The target was an acyltransferase domain-containing protein from Gammaproteobacteria.

Target sequence: MSSLLVFPGQGAQQPGMLHRLPTSALADACLRQASEVLGEDALALDSPQALARTRAVQLCLLIAGVANARVLLENGPGADYVAGLSIGAYPAAVVAGALDFGDALRLVSLRGELMQQAYPQGYGMTAIIGLELATVEALLARVHSPDNPVYLANINADSQVVIAGSDAAMAQVAELARSCGVGVAKRLAVSVPSHCPLLEQPAQVLAVAFSRVTLQPPR

Starting minibinder sequence: SNYRLEFDGKTIDLEYTGNDIEADAPDGWTILDAKVKGNILTVTIQNDDDPDDKIKIYIFLLAAQ

Predicted starting complex, target first:
């Protein structure tokens, strides 16, 4: 029996998520280390107000991912595989032993700060469901402009894509998608335009500060 | 929520909507079980050619209310 642990990206957060961690010395230790490294109370990160900012979201996903994984694996064999969606790569690397948890906290804090500073408001991500990729791409081409940018961010399935850009451009795409009769558009709980050209400069700063660790295939 | 997982040359597609889980196993593999327990979606797959070759997949569902 092999095991794979999968860590979610932005959008998986919810208020109180750190307060609902399993009752365990391992989870308590993760919270104490997070508070010590960050120089702030980690339990303050999961309020509705704090989660409006991408830094707190990303830190909560890291802390909760590591804490939950350590509790899950406490009395069993370790994970054979790990995977992470975007920010989820950080807790995946920690659980695999490729990245120190303290270092991950510092890098994710920096990542969140850089992203927030680049796009403090008016940007985000939206899921478009029920339309073919080619149709969504045509809508993006009609709406996108240098002053009102929107891009394809991710393809989850043939009729499930994520777009990223300004709130105004995403709303225009969402309205056009709904007029296609079967399209559903849902604004994601993400306050920055991830996985698109708008983040090139923050990504470059982060890359200079840190080299990504590559996981070895188990077995 | 929809997940496409690619690992070790395998692709698995999952859809989770409340208590409904739909999964497409990789070619040559069969879904044995798919369930949610707490905030964890667990899927077990078995190699069609080797019944002792099983993989247990844990997806941390931190957004469920």
């Amino acid at each position: 029996m092999s095991s794979l642990l999968v860590f979610p990206g932005q959008g998986a957060q919810q208020p109180g998520m750190l307060h609902r961690l399993p009752t365990s010395a391992l989870a308590d230790a993760c919270l104490r280390q997070a508070s010590e490294v960050l120089g702030e109370d980690a339990l303050a990160l999961d309020s509705p107000q704090a989660l409006a900012r991408t830094r707190a979201v990303q830190l909560c996903l890291l802390i909760a991912g590591v804490a939950n994984a350590r509790v899950l694996l406490e009395n069993g064999p370790g994970a054979d595989y790990v995977a992470g969606l975007s920010i989820g790569a950080y807790p995946a690397a920690v659980v695999a032993g490729a990245l120190d948890f303290g270092d991950a906290l510092r890098l994710v804090s920096l990542r969140g700060e850089l992203m927030q500073q680049a796009y403090p408001q008016g940007y985000g991500m939206t899921a478009i469901i029920g339309l073919e990729l080619a149709t969504v791409e045509a809508l993006l081409a009609r709406v996108h402009s240098p002053d009102n940018p929107v891009y394809l961010a991710n393809i989850n399935a043939d009729s499930q894509v994520v777009i990223a850009g300004s709130d105004a451009a995403m709303a225009q795409v969402a309205e056009l998608a709904r007029s296609c009769g079967v399209g559903v558009a849902k604004r994601l709980a993400v306050s920055v335009p991830s996985h698109c050209p708008l983040l090139e400069q923050p990504a470059q700063v982060l890359a200079v500060a840190f080299s990504r660790v590559t996981l070895q295939p188990p077995r | 929520s929809n997940y496409r997982l690619e690992f070790d040359g395998k692709t698995i597609d999952l859809e989770y909507t409340g208590n409904d889980i739909e999964a497409d196993a990789p070619d040559g593999w069969t879904i044995l079980d798919a369930k949610v327990k707490g905030n964890i979606l667990t899927v077990t797959i078995q190699n069609d050619d080797d019944p002792d070759d099983k993989i247990k997949i844990y997806i941390f569902l931190l957004a469920a209310q």

All structures and changes in binding described here were computed, not measured.

## Mutant 1

The starting design, the first baseline, received p.Phe7Lys and p.Ile55Gln. Binder Phe7, in strand 1, had rested on target Leu4, and Ile55, in strand 6, on target Ser2. Predicted affinity declined sharply, and the mutant was discarded. No reliable bound arrangement emerged, perhaps because polar side chains could not replace the nonpolar packing.

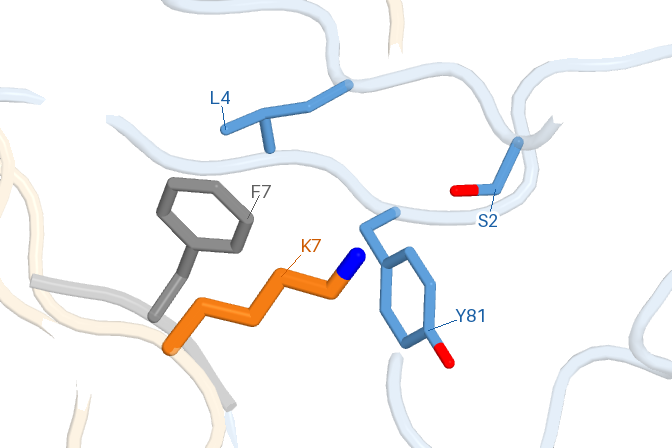
The p.Phe7Lys site with target Ser2, Leu4 and Tyr81, showing the old side chain in gray, the new in orange and target residues in blue. Dashes in these pictures mark polar contacts in a single prediction; a bond that most other predictions lack is treated as absent in the text.

## Mutant 2

This mutant combined p.Asn2Tyr and p.Leu62Phe. Asn2 had grazed target Gln160, while the loop residue Leu62 lay against target Pro8, Ala12 and Met17. The mutations boosted predicted affinity and became the baseline. Tyr2 met target Asn156, and Phe62 contacted target Pro8, Met17, Leu61, Ala64 and Gly65. The backbone of binder Ala63 gained a hydrogen bond to target Arg20. The phenyl ring plausibly filled its nonpolar pocket better, though either mutation could have contributed.

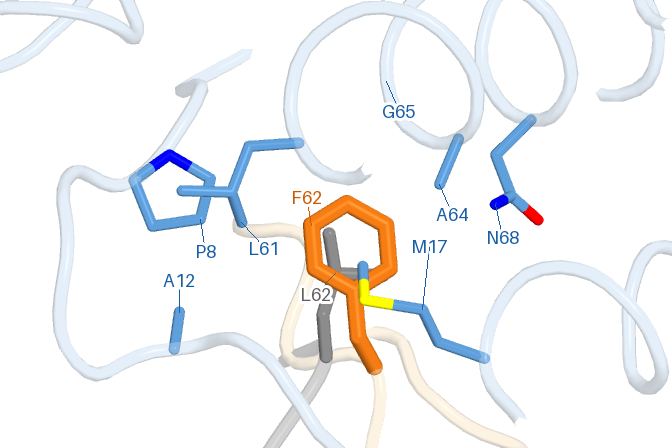
The p.Leu62Phe site with target Pro8, Met17, Leu61, Ala64 and Gly65.

## Mutant 3

Next came p.Ile57Phe and p.Ala64Lys. Ile57, in strand 6, had packed against target Leu4, and the binder's loop residue Ala64 had only brushed target Gln14 and Arg20. The variant was predicted to bind far worse than the baseline and was dropped. Both positions kept their neighbors, but the binder shifted, and Tyr2, Phe7 and Ile55 lost their target contacts. The bulky ring may have crowded the interface.

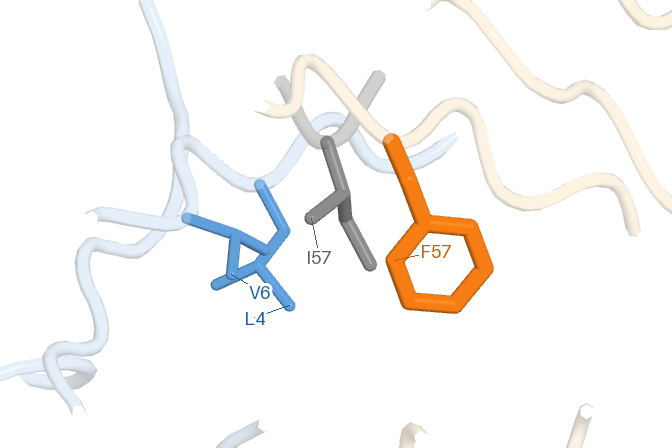
The p.Ile57Phe site with target Leu4 and Val6.

## Mutant 4

The same positions received p.Ile57Lys and p.Ala64Glu, again altering the contact with target Leu4 and the loop near target Arg20. Modelled affinity declined, so the baseline stayed. Lys57 still touched Leu4 and Glu64 reached Arg20, but the binder moved, detaching its Tyr2, Leu5 and Phe7. A charged side chain probably suited the leucine surface poorly.

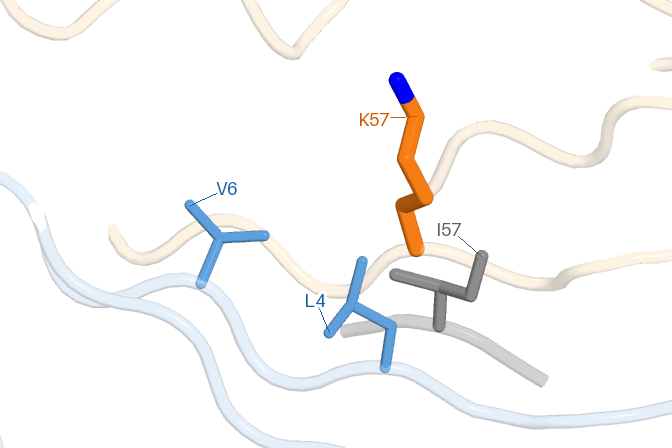
The p.Ile57Lys site with target Leu4 and Val6.

## Mutant 5

Here p.Ile57Met replaced the partner of target Leu4, and p.Ala63Tyr the residue whose backbone bonded to target Arg20. The mutations compromised predicted affinity and were not kept. Met57 remained on Leu4, while Tyr63 lay against target Gln14 without the Arg20 bond. That loss, or methionine's greater flexibility, may have been the cost.

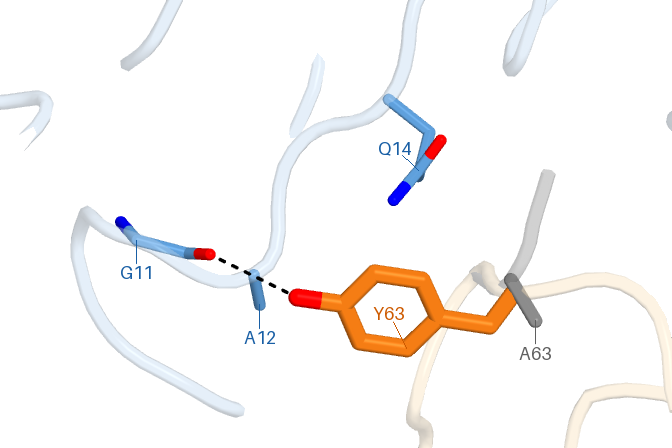
The p.Ala63Tyr site with target Gly11, Ala12 and Gln14.

## Mutant 6

Two binder rings were exchanged by p.Phe7Leu and p.Phe60Ile. Binder Phe7 had touched target Leu4, while Phe60, in strand 6, lay among target Leu5, Phe7, Asn68, Ala69 and Leu72. The variant was predicted to bind about as well as the baseline, which was retained. Leu7 moved to target Tyr81, Ile60 traded target Leu72 for Gly65, and binder Asn39 hydrogen-bonded to target Arg20 and Asn68. These gains may have offset packing lost at binder positions 2, 55 and 62.

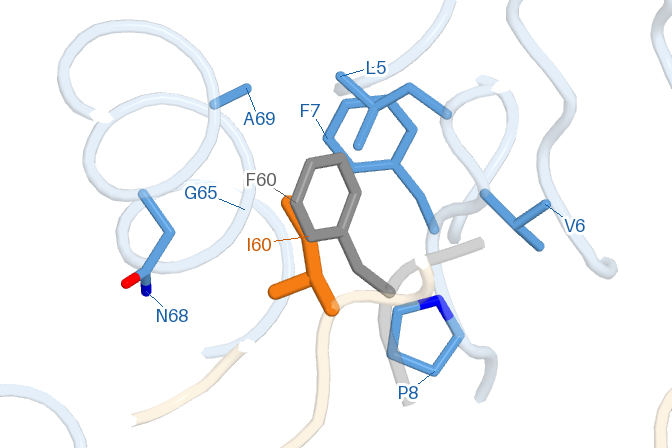
The p.Phe60Ile site with target Leu5, Phe7, Gly65, Asn68 and Ala69.

## Mutant 7

Strand 6 received p.Lys56Arg and p.Ile57Asp. Lys56 had touched target Met1 and paired through its backbone with target Ser2 and Leu4, while Ile57 covered Leu4. Computed affinity fell steeply, and the pair was rejected. Both residues kept those contacts, but Ala63 lost its bond to target Arg20. Aspartate was the likelier cause, since it favors neither strands nor nonpolar neighbors.

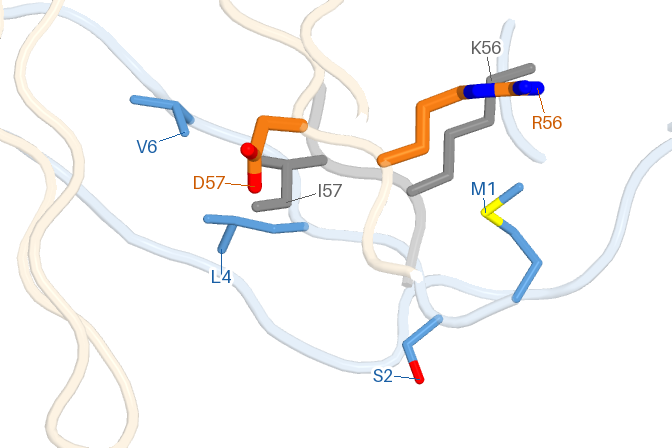
The p.Lys56Arg and p.Ile57Asp sites with target Met1, Ser2, Leu4 and Val6.

## Mutant 8

This mutant carried p.Ile59Thr and p.Phe62Val. Ile59, in strand 6, had rested on target Val6, and Phe62 had filled the pocket around target Met17. The mutations weakened predicted binding and were set aside. Thr59 scarcely reached Val6, Val62 touched only target Ala12 and Met17, and the bond to target Arg20 disappeared. Both replacements probably buried too little nonpolar surface.

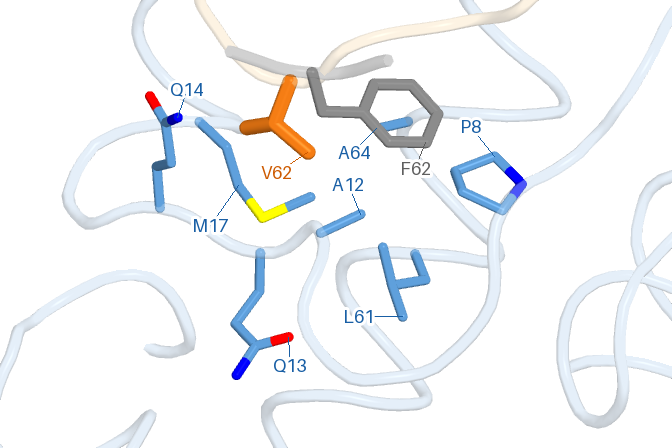
The p.Phe62Val site with target Pro8, Ala12, Met17 and Leu61.

## Mutant 9

Serines entered through p.Ile55Ser and p.Phe62Ser, replacing the side chains on target Ser2 and in the target's Met17 pocket. The variant was a worse predicted binder than the baseline, which stood. Ser55 hydrogen-bonded to Ser2, but Ser62 touched only target Ala12, and the target Arg20 bond was lost. The new polar contact apparently could not compensate for a vacated pocket.

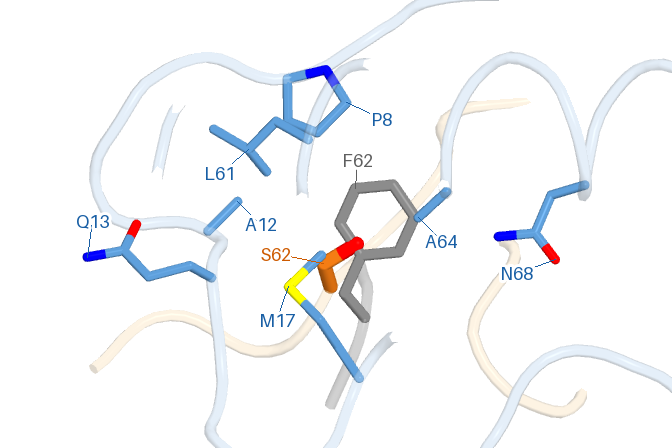
The p.Phe62Ser site with target Pro8, Ala12, Met17 and Leu61.

## Mutant 10

Next, p.Phe62Ser was paired with p.Ala63Ser, changing both the pocket residue and its neighbor bonded to target Arg20. Predicted affinity declined, and neither was kept. Ser62 touched target Ala12 and Gln13 and hydrogen-bonded to the Ala12 backbone, while Ser63 made no lasting contact. Serine again seemed too small and polar for the pocket.

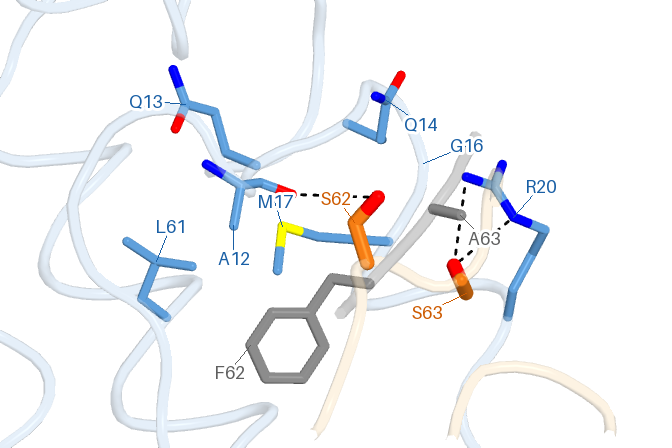
The p.Phe62Ser and p.Ala63Ser sites with target Ala12, Gln13, Met17 and Arg20.

## Mutant 11

The mutations were p.Phe60Asp and p.Ala64Leu. Phe60 had sat between the target's Leu5 strand and Ala69 helix, whereas binder Ala64 had hardly touched the target. The pair severely compromised predicted affinity and was discarded. The complex could not be modelled with confidence, probably because a carboxylate is costly to bury in so nonpolar a site.

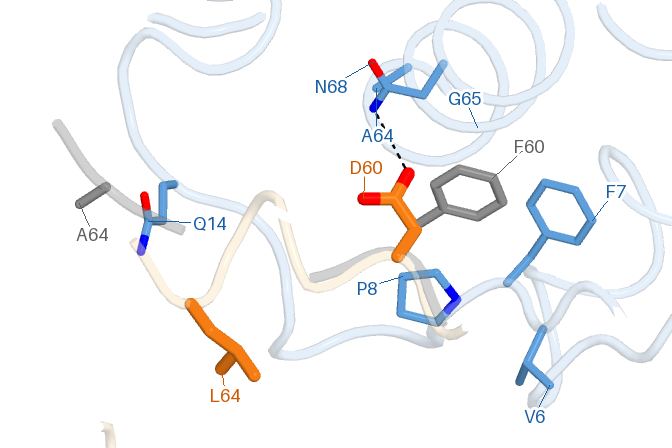
The p.Phe60Asp and p.Ala64Leu sites with target Val6, Phe7, Gln14 and Asn68.

## Mutant 12

This mutant joined p.Lys54Thr to p.Phe62Thr. Lys54, in strand 6, had lain against target Met1 and paired with the backbone of target Ser2, while Phe62 occupied its pocket. The variant was expected to bind worse than the baseline and was dropped. Thr54 kept the pairing but lost Met1. Thr62 touched target Met17 and hydrogen-bonded to the target Ala12 backbone, but the target Arg20 bond vanished. Reduced packing at either position could explain the result.

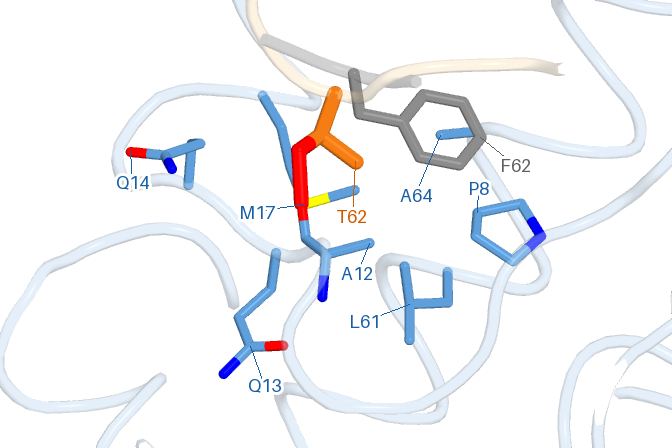
The p.Phe62Thr site with target Pro8, Ala12, Met17 and Leu61.

## Mutant 13

In the binder's terminal loop, p.Phe62Ala removed the ring from the pocket, and p.Ala64Tyr added one where contact with target Gln14 and Arg20 had been faint. Modelled affinity declined, leaving the baseline unchanged. Ala62 touched only target Ala12 and Gln13. Tyr64 leaned on Arg20, but Ala63 no longer bonded to it. A ring outside the pocket apparently could not replace one inside.

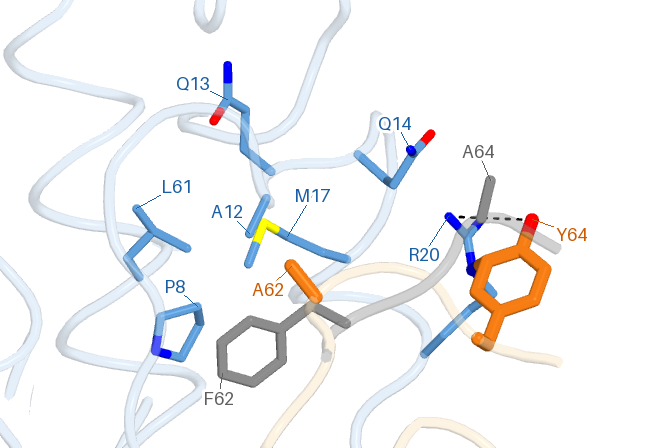
The p.Phe62Ala and p.Ala64Tyr sites with target Ala12, Gln13, Met17 and Arg20.

## Mutant 14

Here p.Lys54Asn altered the residue on target Met1, and p.Phe60Met the ring between the target's strand and helix. The mutations lowered predicted affinity and were not adopted. Asn54 preserved its contacts, while Met60 kept target Leu5, Phe7 and Ala69 but lost Asn68 and Leu72. A flexible chain may have fitted less snugly than phenylalanine or branched isoleucine.

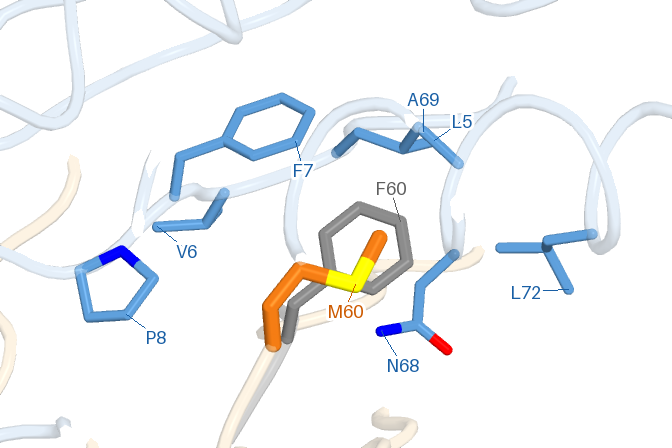
The p.Phe60Met site with target Leu5, Phe7, Asn68, Ala69 and Leu72.

## Mutant 15

Strand 6 received p.Lys54Glu and p.Tyr58His. Lys54 had touched target Met1, while Tyr58 had packed against target Leu5 and Leu72 and paired with the backbone of target Leu4 and Val6. The variant was a worse predicted binder than the baseline and was rejected. These contacts all survived and only the distant target Arg20 bond was lost, so the cause was unclear. Histidine may have been too polar for the leucines.

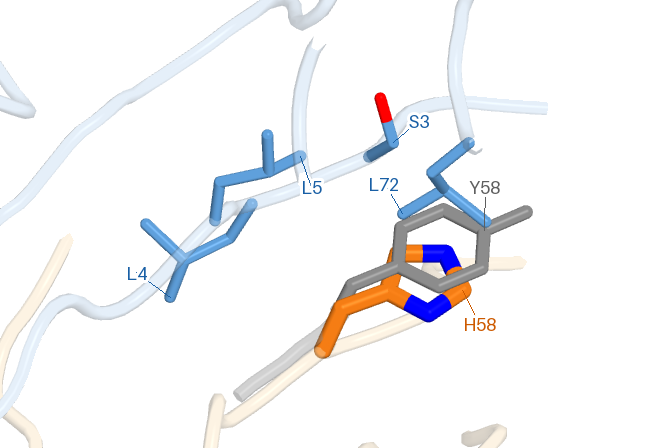
The p.Tyr58His site with target Ser3, Leu4, Leu5 and Leu72.

## Mutant 16

Strand 2 received p.Ile12Val and p.Leu14Val, at positions that had made no lasting target contact. Predicted affinity improved, and this became the baseline. Neither valine engaged the target, but binder Phe7 gained a contact with target Tyr81. Valine favors strands, so subtle repacking of the binder may have helped.

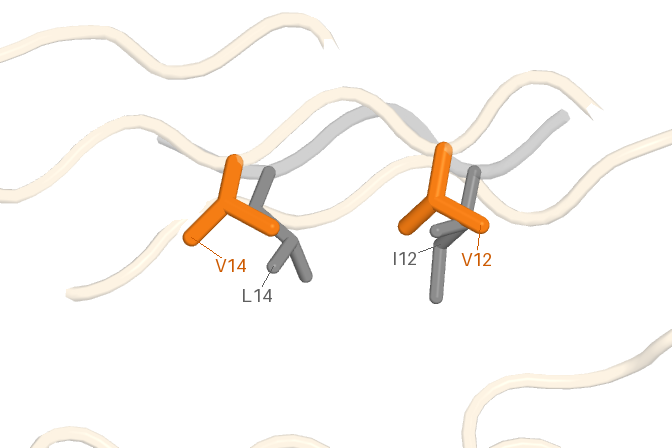
The p.Ile12Val and p.Leu14Val sites, with no target residue near enough to be drawn.

## Mutant 17

This mutant combined p.Arg4Pro and p.Asp52Val. Arg4, in strand 1, had no stable target contact, and the loop residue Asp52 had only skimmed target Met1. The mutations boosted predicted affinity and were carried forward. Pro4 and Val52 were just as detached from the target, so the contacts did not explain the gain.

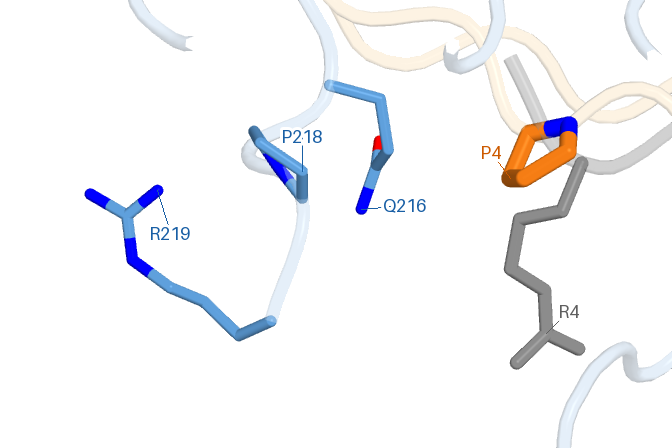
The p.Arg4Pro site with target Gln216, Pro218 and Arg219.

## What the predictions favored

The best design carried p.Asn2Tyr, p.Arg4Pro, p.Ile12Val, p.Leu14Val, p.Asp52Val and p.Leu62Phe. It had a confidently modelled interface and was predicted to bind far better than the starting design.

Final sequence: SYYPLEFDGKTVDVEYTGNDIEADAPDGWTILDAKVKGNILTVTIQNDDDPVDKIKIYIFLFAAQ

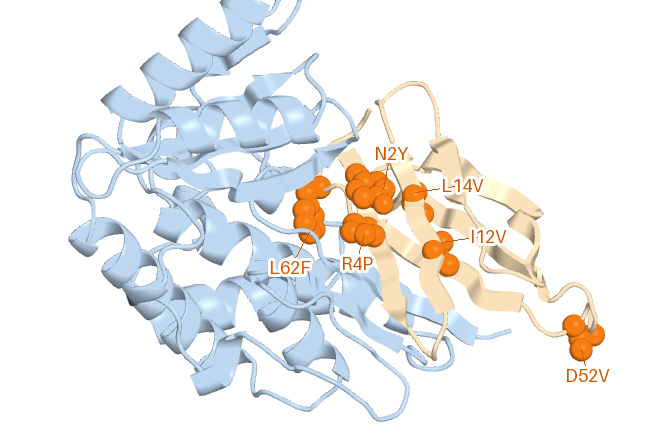
The final complex, with the target pale blue, the binder pale orange and side chains differing from the start as orange spheres.

The predictions favored a binder that paired with the target's first strand, binder positions 54, 56, 58 and 60 hydrogen-bonding to the backbone of target Ser2, Leu4 and Val6. Between them, isoleucines at 55, 57 and 59 covered those same target residues, and Tyr58 lay against target Leu72. Position 60 suited phenylalanine, or isoleucine alongside p.Phe7Leu. Position 62 favored a large aromatic among target Pro8, Met17 and Leu61, with the nearby backbone bonded to target Arg20. From the binder's other end, Tyr2 met target Asn156, Phe7 covered target Leu4 and Tyr81, and Asp8 hydrogen-bonded to Tyr81.

Because mutations came in pairs, individual effects remained inferences. Still, the predictions argued against charge at binder positions 7, 57 and 60, against replacing Ile57 or Lys54, and against shrinking Phe62, even in exchange for a hydrogen bond.